The starting design was a nanobody that, as modelled, sat against a largely helical face of a RelE/ParE family toxin from a type II toxin-antitoxin system of Gammaproteobacteria. All structures and effects here were computed, not measured, and rest on how well a predicted interface scored.

Target: MIMPRVFRTRSFNRSMRRTTLSDAALYRSVREMEAGLVDADLGGGIFKKRVALPGRGKRGSVRIIVATQRGGHRFFLFGYEKNERAAITNAERDALQLYASEFLRMSTAQLNRAVEYGDLQEIGHDEDP

Starting nanobody: QVQLQESGGGLVQPGGSLRLSCAASGSTSSMKLMGWYRQAPGKQREQVATILFGFYIRYADSVKGRFTISRDNAKNTVYLQMNSLKPEDTAVYYCNAVPFPENGEIFLSWGQGTQVTVSS

Modelled complex:
Amino acid sequence: MIMPRVFRTRSFNRSMRRTTLSDAALYRSVREMEAGLVDADLGGGIFKKRVALPGRGKRGSVRIIVATQRGGHRFFLFGYEKNERAAITNAERDALQLYASEFLRMSTAQLNRAVEYGDLQEIGHDEDP
Amino acid sequence: QVQLQESGGGLVQPGGSLRLSCAASGSTSSMKLMGWYRQAPGKQREQVATILFGFYIRYADSVKGRFTISRDNAKNTVYLQMNSLKPEDTAVYYCNAVPFPENGEIFLSWGQGTQVTVSS
């Protein structure tokens, strides 16, 4: 059985460069989203989700923007802490929707190329050694 | 801020060709997604062609095989080669770019547009 693939984008990594958000925490957020636990549907295949930082509860945590569709891959597009800003702007949402439109249409070979050249970073399943 | 400037539009007969250019200027660290969109009178703006990471290209079905998007990274310029033009291609053509600034903000930039008219 093939699991959906999970990716960090360069924009996500840059937006979260000062935050210790582990791959395990990201995978946990994917499982929660698969169970229907999202904080907002932003349209265009992107969703907002709260993720706890180490030693903190979800209420004092990071917000992430994830591109996904049913049965498909997950792309972490952007993240922010609530103490940095209250929300993303409409302009930011529109830009992220354009990225999501492209990412959700990429083939396996195109995704593999993006990972090979460092445009995307694939993260492993949290139960794999 | 990034500024985008389209050029190359004009009046052309059906079956003709045009080449649009979109030059990016201003301060940005990276433009990973660029594209061409068009808006005909009374219609919504629609995607024509996009290029992501310099290699992933997507076209609208109505232009596949006739239009080619390309990018010159050294000049920060994206092009749209339009062949076999039809009256239905008449529209204002806009380019856009989604740069990612250093501070983790992301935004969408649009050019001013260039008119393409396909008529005899």

Numbering runs sequentially along each chain, without an antibody scheme. In CDR1, K32 and L33 lay against target Y99. CDR2 spread L52, F53, F55 and Y56 over a surface including target F103, M106 and A114, while R58 formed a salt bridge with target E102. In CDR3, F100 met target S11 and R14, I106 met F78 and L96, and L108 met L98. Each step was made on the best design so far, called the reference, and compared with it.

F55V, in CDR2, scored about level with the reference and was not kept. The phenylalanine had rested against target M106, Q110, R113 and A114, whereas valine found no lasting partner. Framework Y37 meanwhile gained contact with target L98. The ring apparently contributed less than its many neighbours suggested.

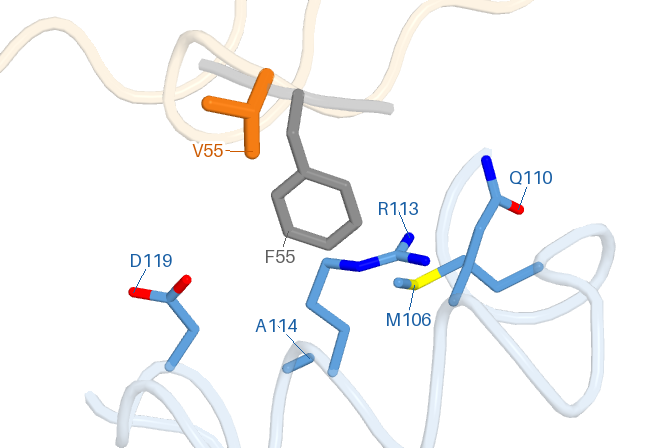
F55V beside target M106, Q110, R113 and A114, with the old side chain gray, the new one orange and target residues blue. Throughout, dashed lines are the polar contacts of just the one model drawn; the text goes by what most predictions agree on, which may be fewer bonds.

R58N, also in CDR2, was predicted to be harmful. Arginine had made a hydrogen bond to target S101 and a salt bridge to target E102. Asparagine still hydrogen-bonded to that glutamate, but could not pair charges with it. The salt bridge was probably worth the arginine's closeness to the like-charged target R105.

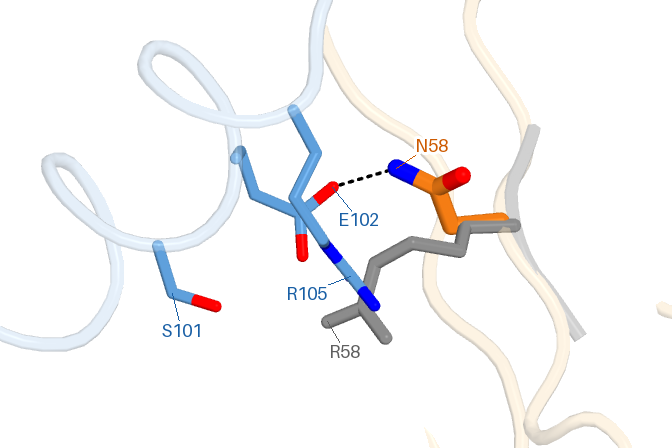
R58N with target S101, E102 and R105.

L33I/L52R/Y56M/G104F scored far below the reference. No reliable binding position emerged, so the new contacts could not be read. L33 and L52 had both leaned on target Y99, Y56 had reached target E102, M106 and Q110, and G104 had only grazed the surface. A charge in place of L52's hydrophobic contact may have been costly, but no substitution was isolated.

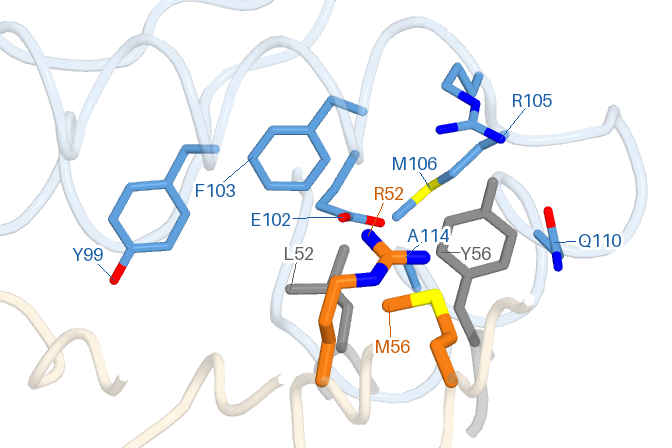
Y56M and L52R near target Y99, E102, F103 and M106.

The combination F55G/Y56K/I106L/F107L was predicted to be very harmful. Again the complex could not be modelled with confidence. The set removed two CDR2 rings and reshaped the side chain lying against target F78 and L96, while F107 had only brushed target A95. The responsible change remained unknown.

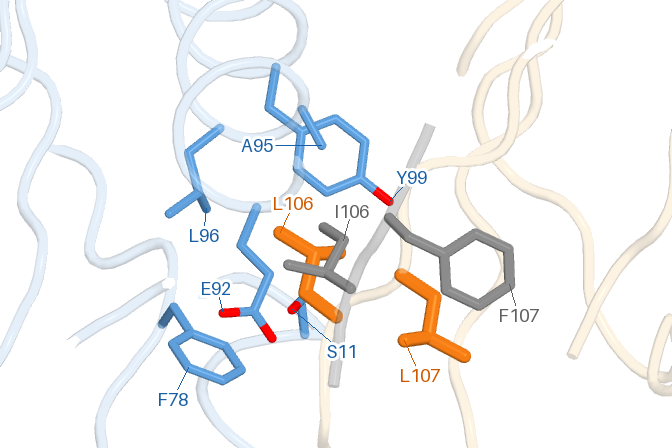
I106L and F107L near target F78, A95 and L96.

Y56S scored above the reference and replaced it. Tyrosine had lain against target E102, M106 and Q110 and hydrogen-bonded to the backbone of target R105; serine kept just a hydrogen bond to Q110. The nanobody shifted, gaining backbone hydrogen bonds from K32 and L33 to target Y99, although I106 left target L96. A small polar residue may have let the loops settle where the bulky ring had not.

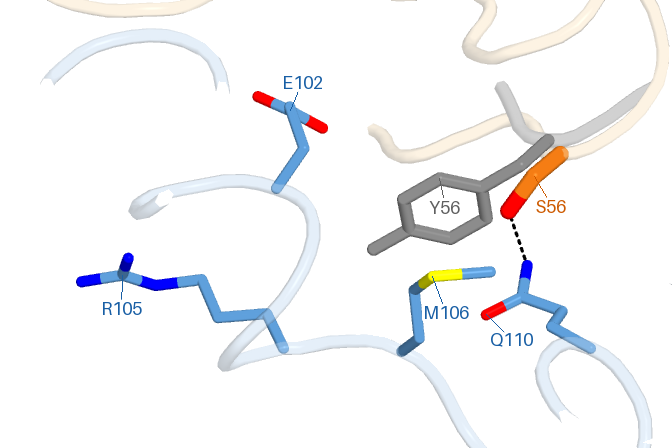
Y56S with target E102, R105, M106 and Q110.

With N96D/P101V/N103E/G104I, all in CDR3, the design scored far below the new reference. V101 kept most of proline's contacts and added a backbone hydrogen bond to target S11, and E103 gained a salt bridge to target R17. D96 and I104 had little or no contact, and F53 lost target L120. The contacts did not explain so large a drop, though removing proline may have loosened the loop.

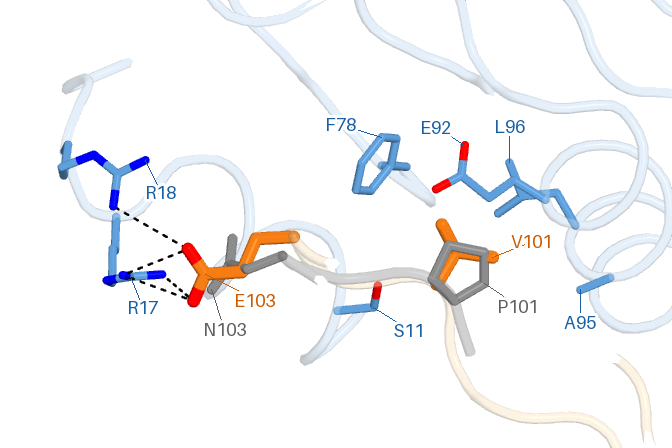
P101V and N103E near target S11, R17, F78 and E92.

F53L was predicted to be strongly harmful. This CDR2 ring had touched target F103, A114, D119 and L120, and leucine retained only D119. The backbone hydrogen bonds from K32 and L33 to target Y99 also disappeared. In this pose, the phenylalanine seemed to be an anchor that a smaller hydrophobic residue could not replace.

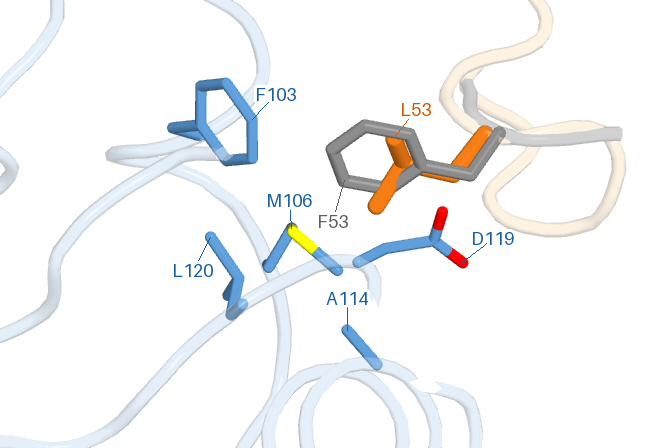
F53L with target F103, A114, D119 and L120.

K32E/F53V/G104Y/E105R was predicted to be helpful and became the reference. The pose shifted again. E32 hydrogen-bonded to target S11 and Y99, and V53 lay against target R10, away from the phenylalanine's old site. Where glycine had skimmed target E92, Y104 lay against target Y80, E84 and R85, with a backbone hydrogen bond to R85. Binder R105 came near that same arginine, an unfavorable pairing in principle, and G54 gained a backbone hydrogen bond to target D119. The new arrangement apparently made F53 dispensable, but the credit belonged to the four substitutions together.

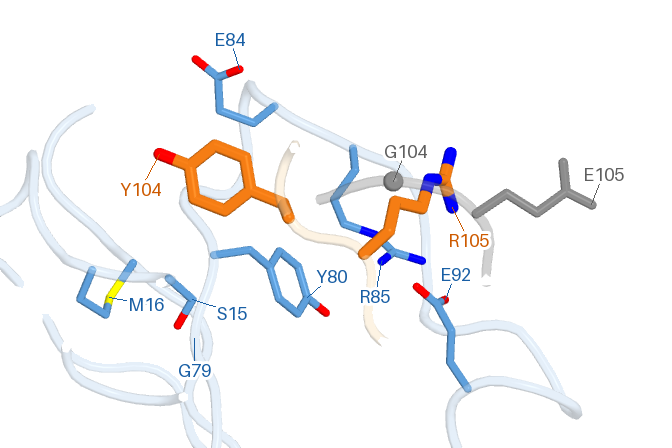
G104Y and E105R near target Y80, E84, R85 and E92, with the old binder laid onto the new pose.

L52Q/G54Y/E102R/I106Q scored well below this reference, a large drop. Q52 kept two of leucine's three partners, and Y54 added contacts with target R10, Y117 and G118. However, binder E102's salt bridge to target R14 gave way to an arginine near target R17, and Q106 lost isoleucine's hold on target F78, E92 and L96. Charge repulsion and lost hydrophobic contact plausibly outweighed the additions.

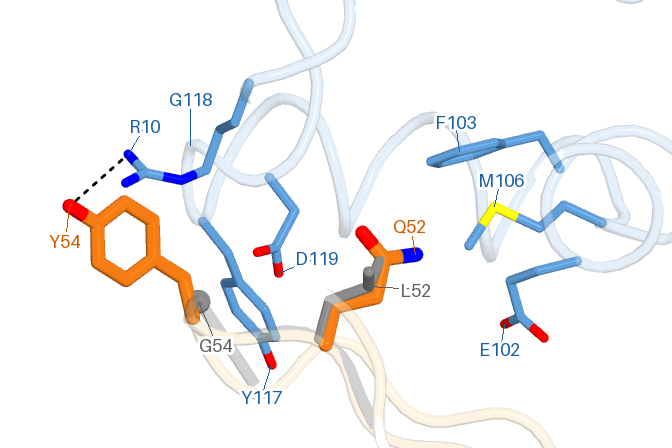
G54Y and L52Q near target R10, F103, Y117 and D119.

I57F, in CDR2, was predicted to be harmless, with no gain to carry forward. Both side chains only grazed target Q110, so the larger ring apparently found nothing new to grip.

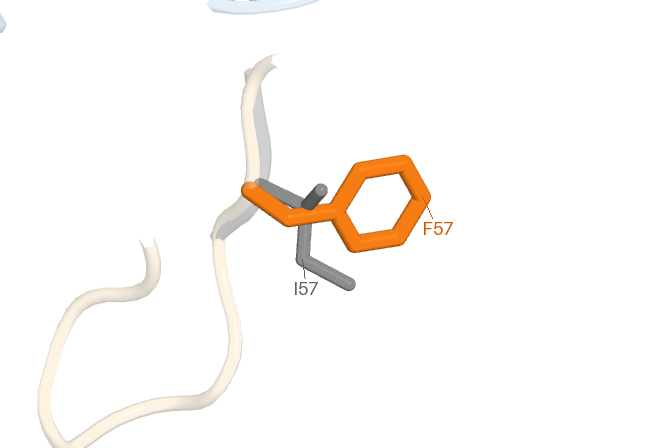
I57F, with no target residue close enough to be drawn.

The set E32Q/R58N/Y104N/F107H scored below the reference. Q32 kept target Y99 but lost the bonds to S11, and N58 exchanged the salt bridge with target E102 for hydrogen bonds. N104 preserved the backbone bond to target R85 and bonded to E84, but lacked the ring's broad contact. H107 stayed marginal. The result agreed with R58N alone, although the other losses may have contributed.

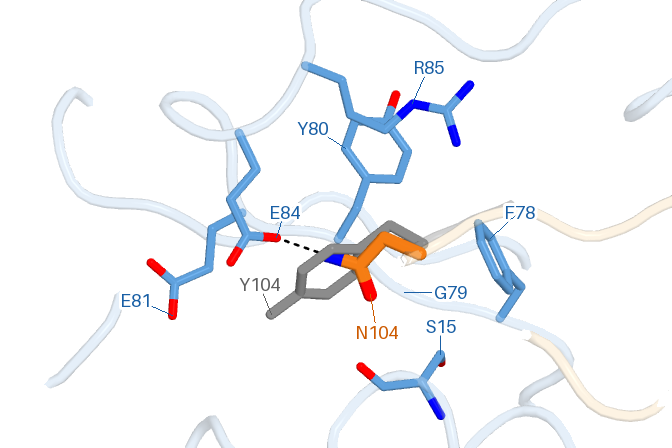
Y104N with target Y80, E84 and R85.

N96D/P101S/Y104A/I106L was predicted to be harmful. Proline had nestled among target S11, R14, S15 and F78, while S101, like D96, had no lasting partner. A104 kept only the backbone bond to target R85. L106 still reached target F78 and L96 but lost a backbone bond to E92. New salt bridges from E32 to target R10 and R14 apparently did not make up for the weakened CDR3 contacts.

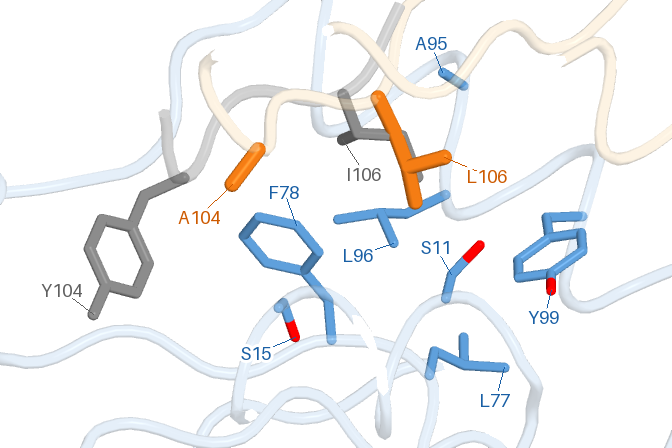
I106L and Y104A near target S15, F78, L96 and Y99.

L108V scored much the same as the reference, which stayed in place. The shorter CDR3 side chain kept target A95 and lost L98, and binder E102's salt bridge to target R14 also vanished. Neither lost contact seemed essential.

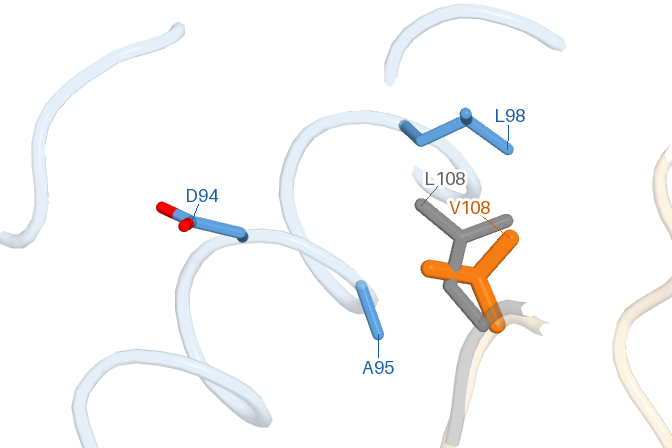
L108V with target D94, A95 and L98.

For F100L the prediction was likewise harmless, and it was not adopted. Leucine lay against target R10 and R14 as phenylalanine had, suggesting that this CDR3 position did not need a ring. E32 lost its bonds to target S11 without evident cost.

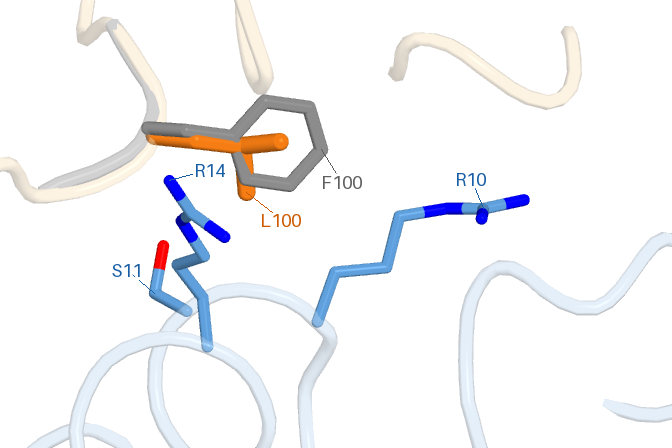
F100L with target R10, S11 and R14.

S56Y/R58Q/Y104F/I106L scored far below the reference. In this pose, S56 bonded to target D119 through both side chain and backbone, and tyrosine lost the backbone bond. Q58 gave up target E102. F104 exchanged contact with target Y80 for S15 and R18, and L106 lost target E92. Undoing Y56S and removing the salt bridge were both plausible causes, so the tyrosine hydroxyl's value at 104 stayed unresolved.

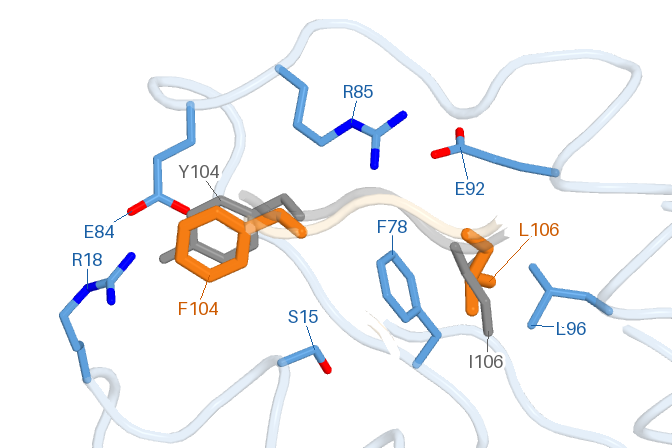
Y104F and I106L near target S15, R18, F78, E84 and L96.

R105K, in CDR3, was predicted to be harmless but no better, so arginine stayed. Lysine only skimmed target F78, R85 and E92. Easing the close approach to the like-charged R85 brought no benefit, suggesting that it had cost little.

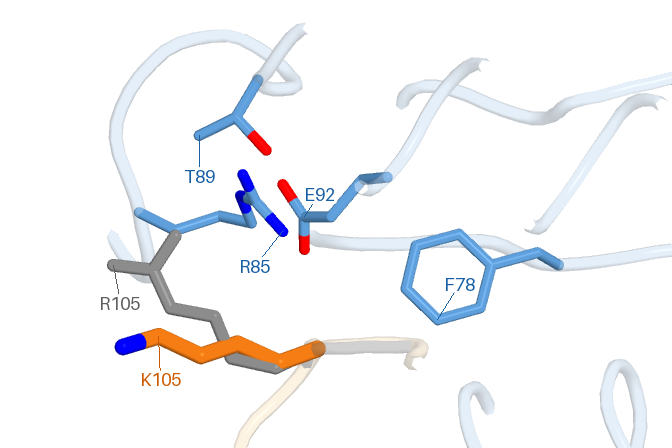
R105K with target F78, R85 and E92.

I57S scored far below the reference. Isoleucine had hardly touched target Q110, and serine made no lasting contact, so direct contacts did not explain the drop. Neighbouring contacts rearranged, with L52 leaving target E102 and D119. Since phenylalanine had been tolerated, hydrophobic bulk here may have supported the shape of CDR2.

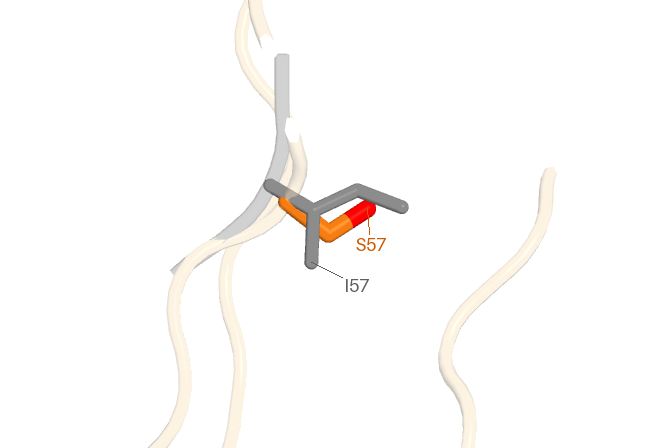
I57S, with the old binder laid onto the new pose and no target residue close enough to be drawn.

R58N/N103D/Y104G/R105S was predicted to be very harmful. N58 again lacked the salt bridge to target E102, and G104 lost both the ring's contacts and the backbone bond to target R85. D103 found no partner, and S105 only brushed the surface. Weakening CDR2 and CDR3 together probably explained the size of the drop.

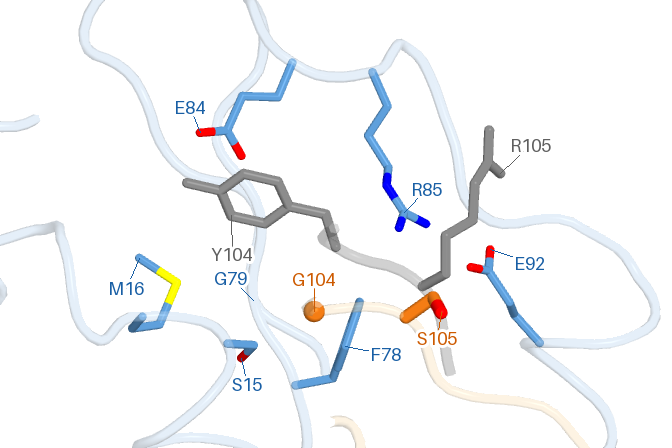
Y104G and R105S near target F78, E84, R85 and E92.

The best design overall was therefore K32E/F53V/Y56S/G104Y/E105R, which scored far above the start and had a confidently predicted interface.

Final nanobody: QVQLQESGGGLVQPGGSLRLSCAASGSTSSMELMGWYRQAPGKQREQVATILVGFSIRYADSVKGRFTISRDNAKNTVYLQMNSLKPEDTAVYYCNAVPFPENYRIFLSWGQGTQVTVSS

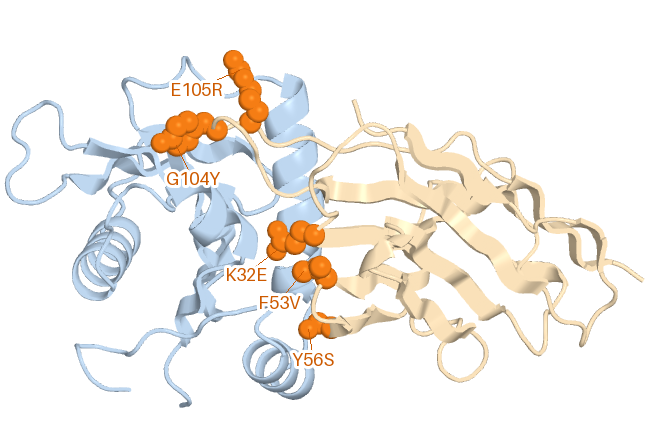
The whole final complex, with the target pale blue, the binder pale orange and side chains that differ from the start as orange spheres.

Against this target, the predictions favored a CDR2 with arginine at 58 to pair with target E102, a small polar serine at 56, which ended up bonded to target D119, and a bulky hydrophobic residue at 57. Single substitutions supported each of these. The need at 53 depended on the pose, with phenylalanine important earlier and valine accommodated after the shift.

In CDR3, the predictions favored proline at 101, tyrosine at 104 against target Y80, E84 and R85, and isoleucine at 106 against target F78 and L96. Glutamate at 32 and the hydrophobic L33 held CDR1 against target Y99, with L52 beside target F103. These preferences were less certain, because the positions only ever changed in groups. Binder positions 100 and 108 accepted smaller hydrophobic residues, and 105 accepted lysine.

The predictions argued against neutral amides at 58, a return to tyrosine at 56, serine at 57 and, more tentatively, polar replacements for the hydrophobic residues at 52 and 106. They also gave no reason to chase extra contacts for their own sake, since several designs gained salt bridges and still scored below the reference.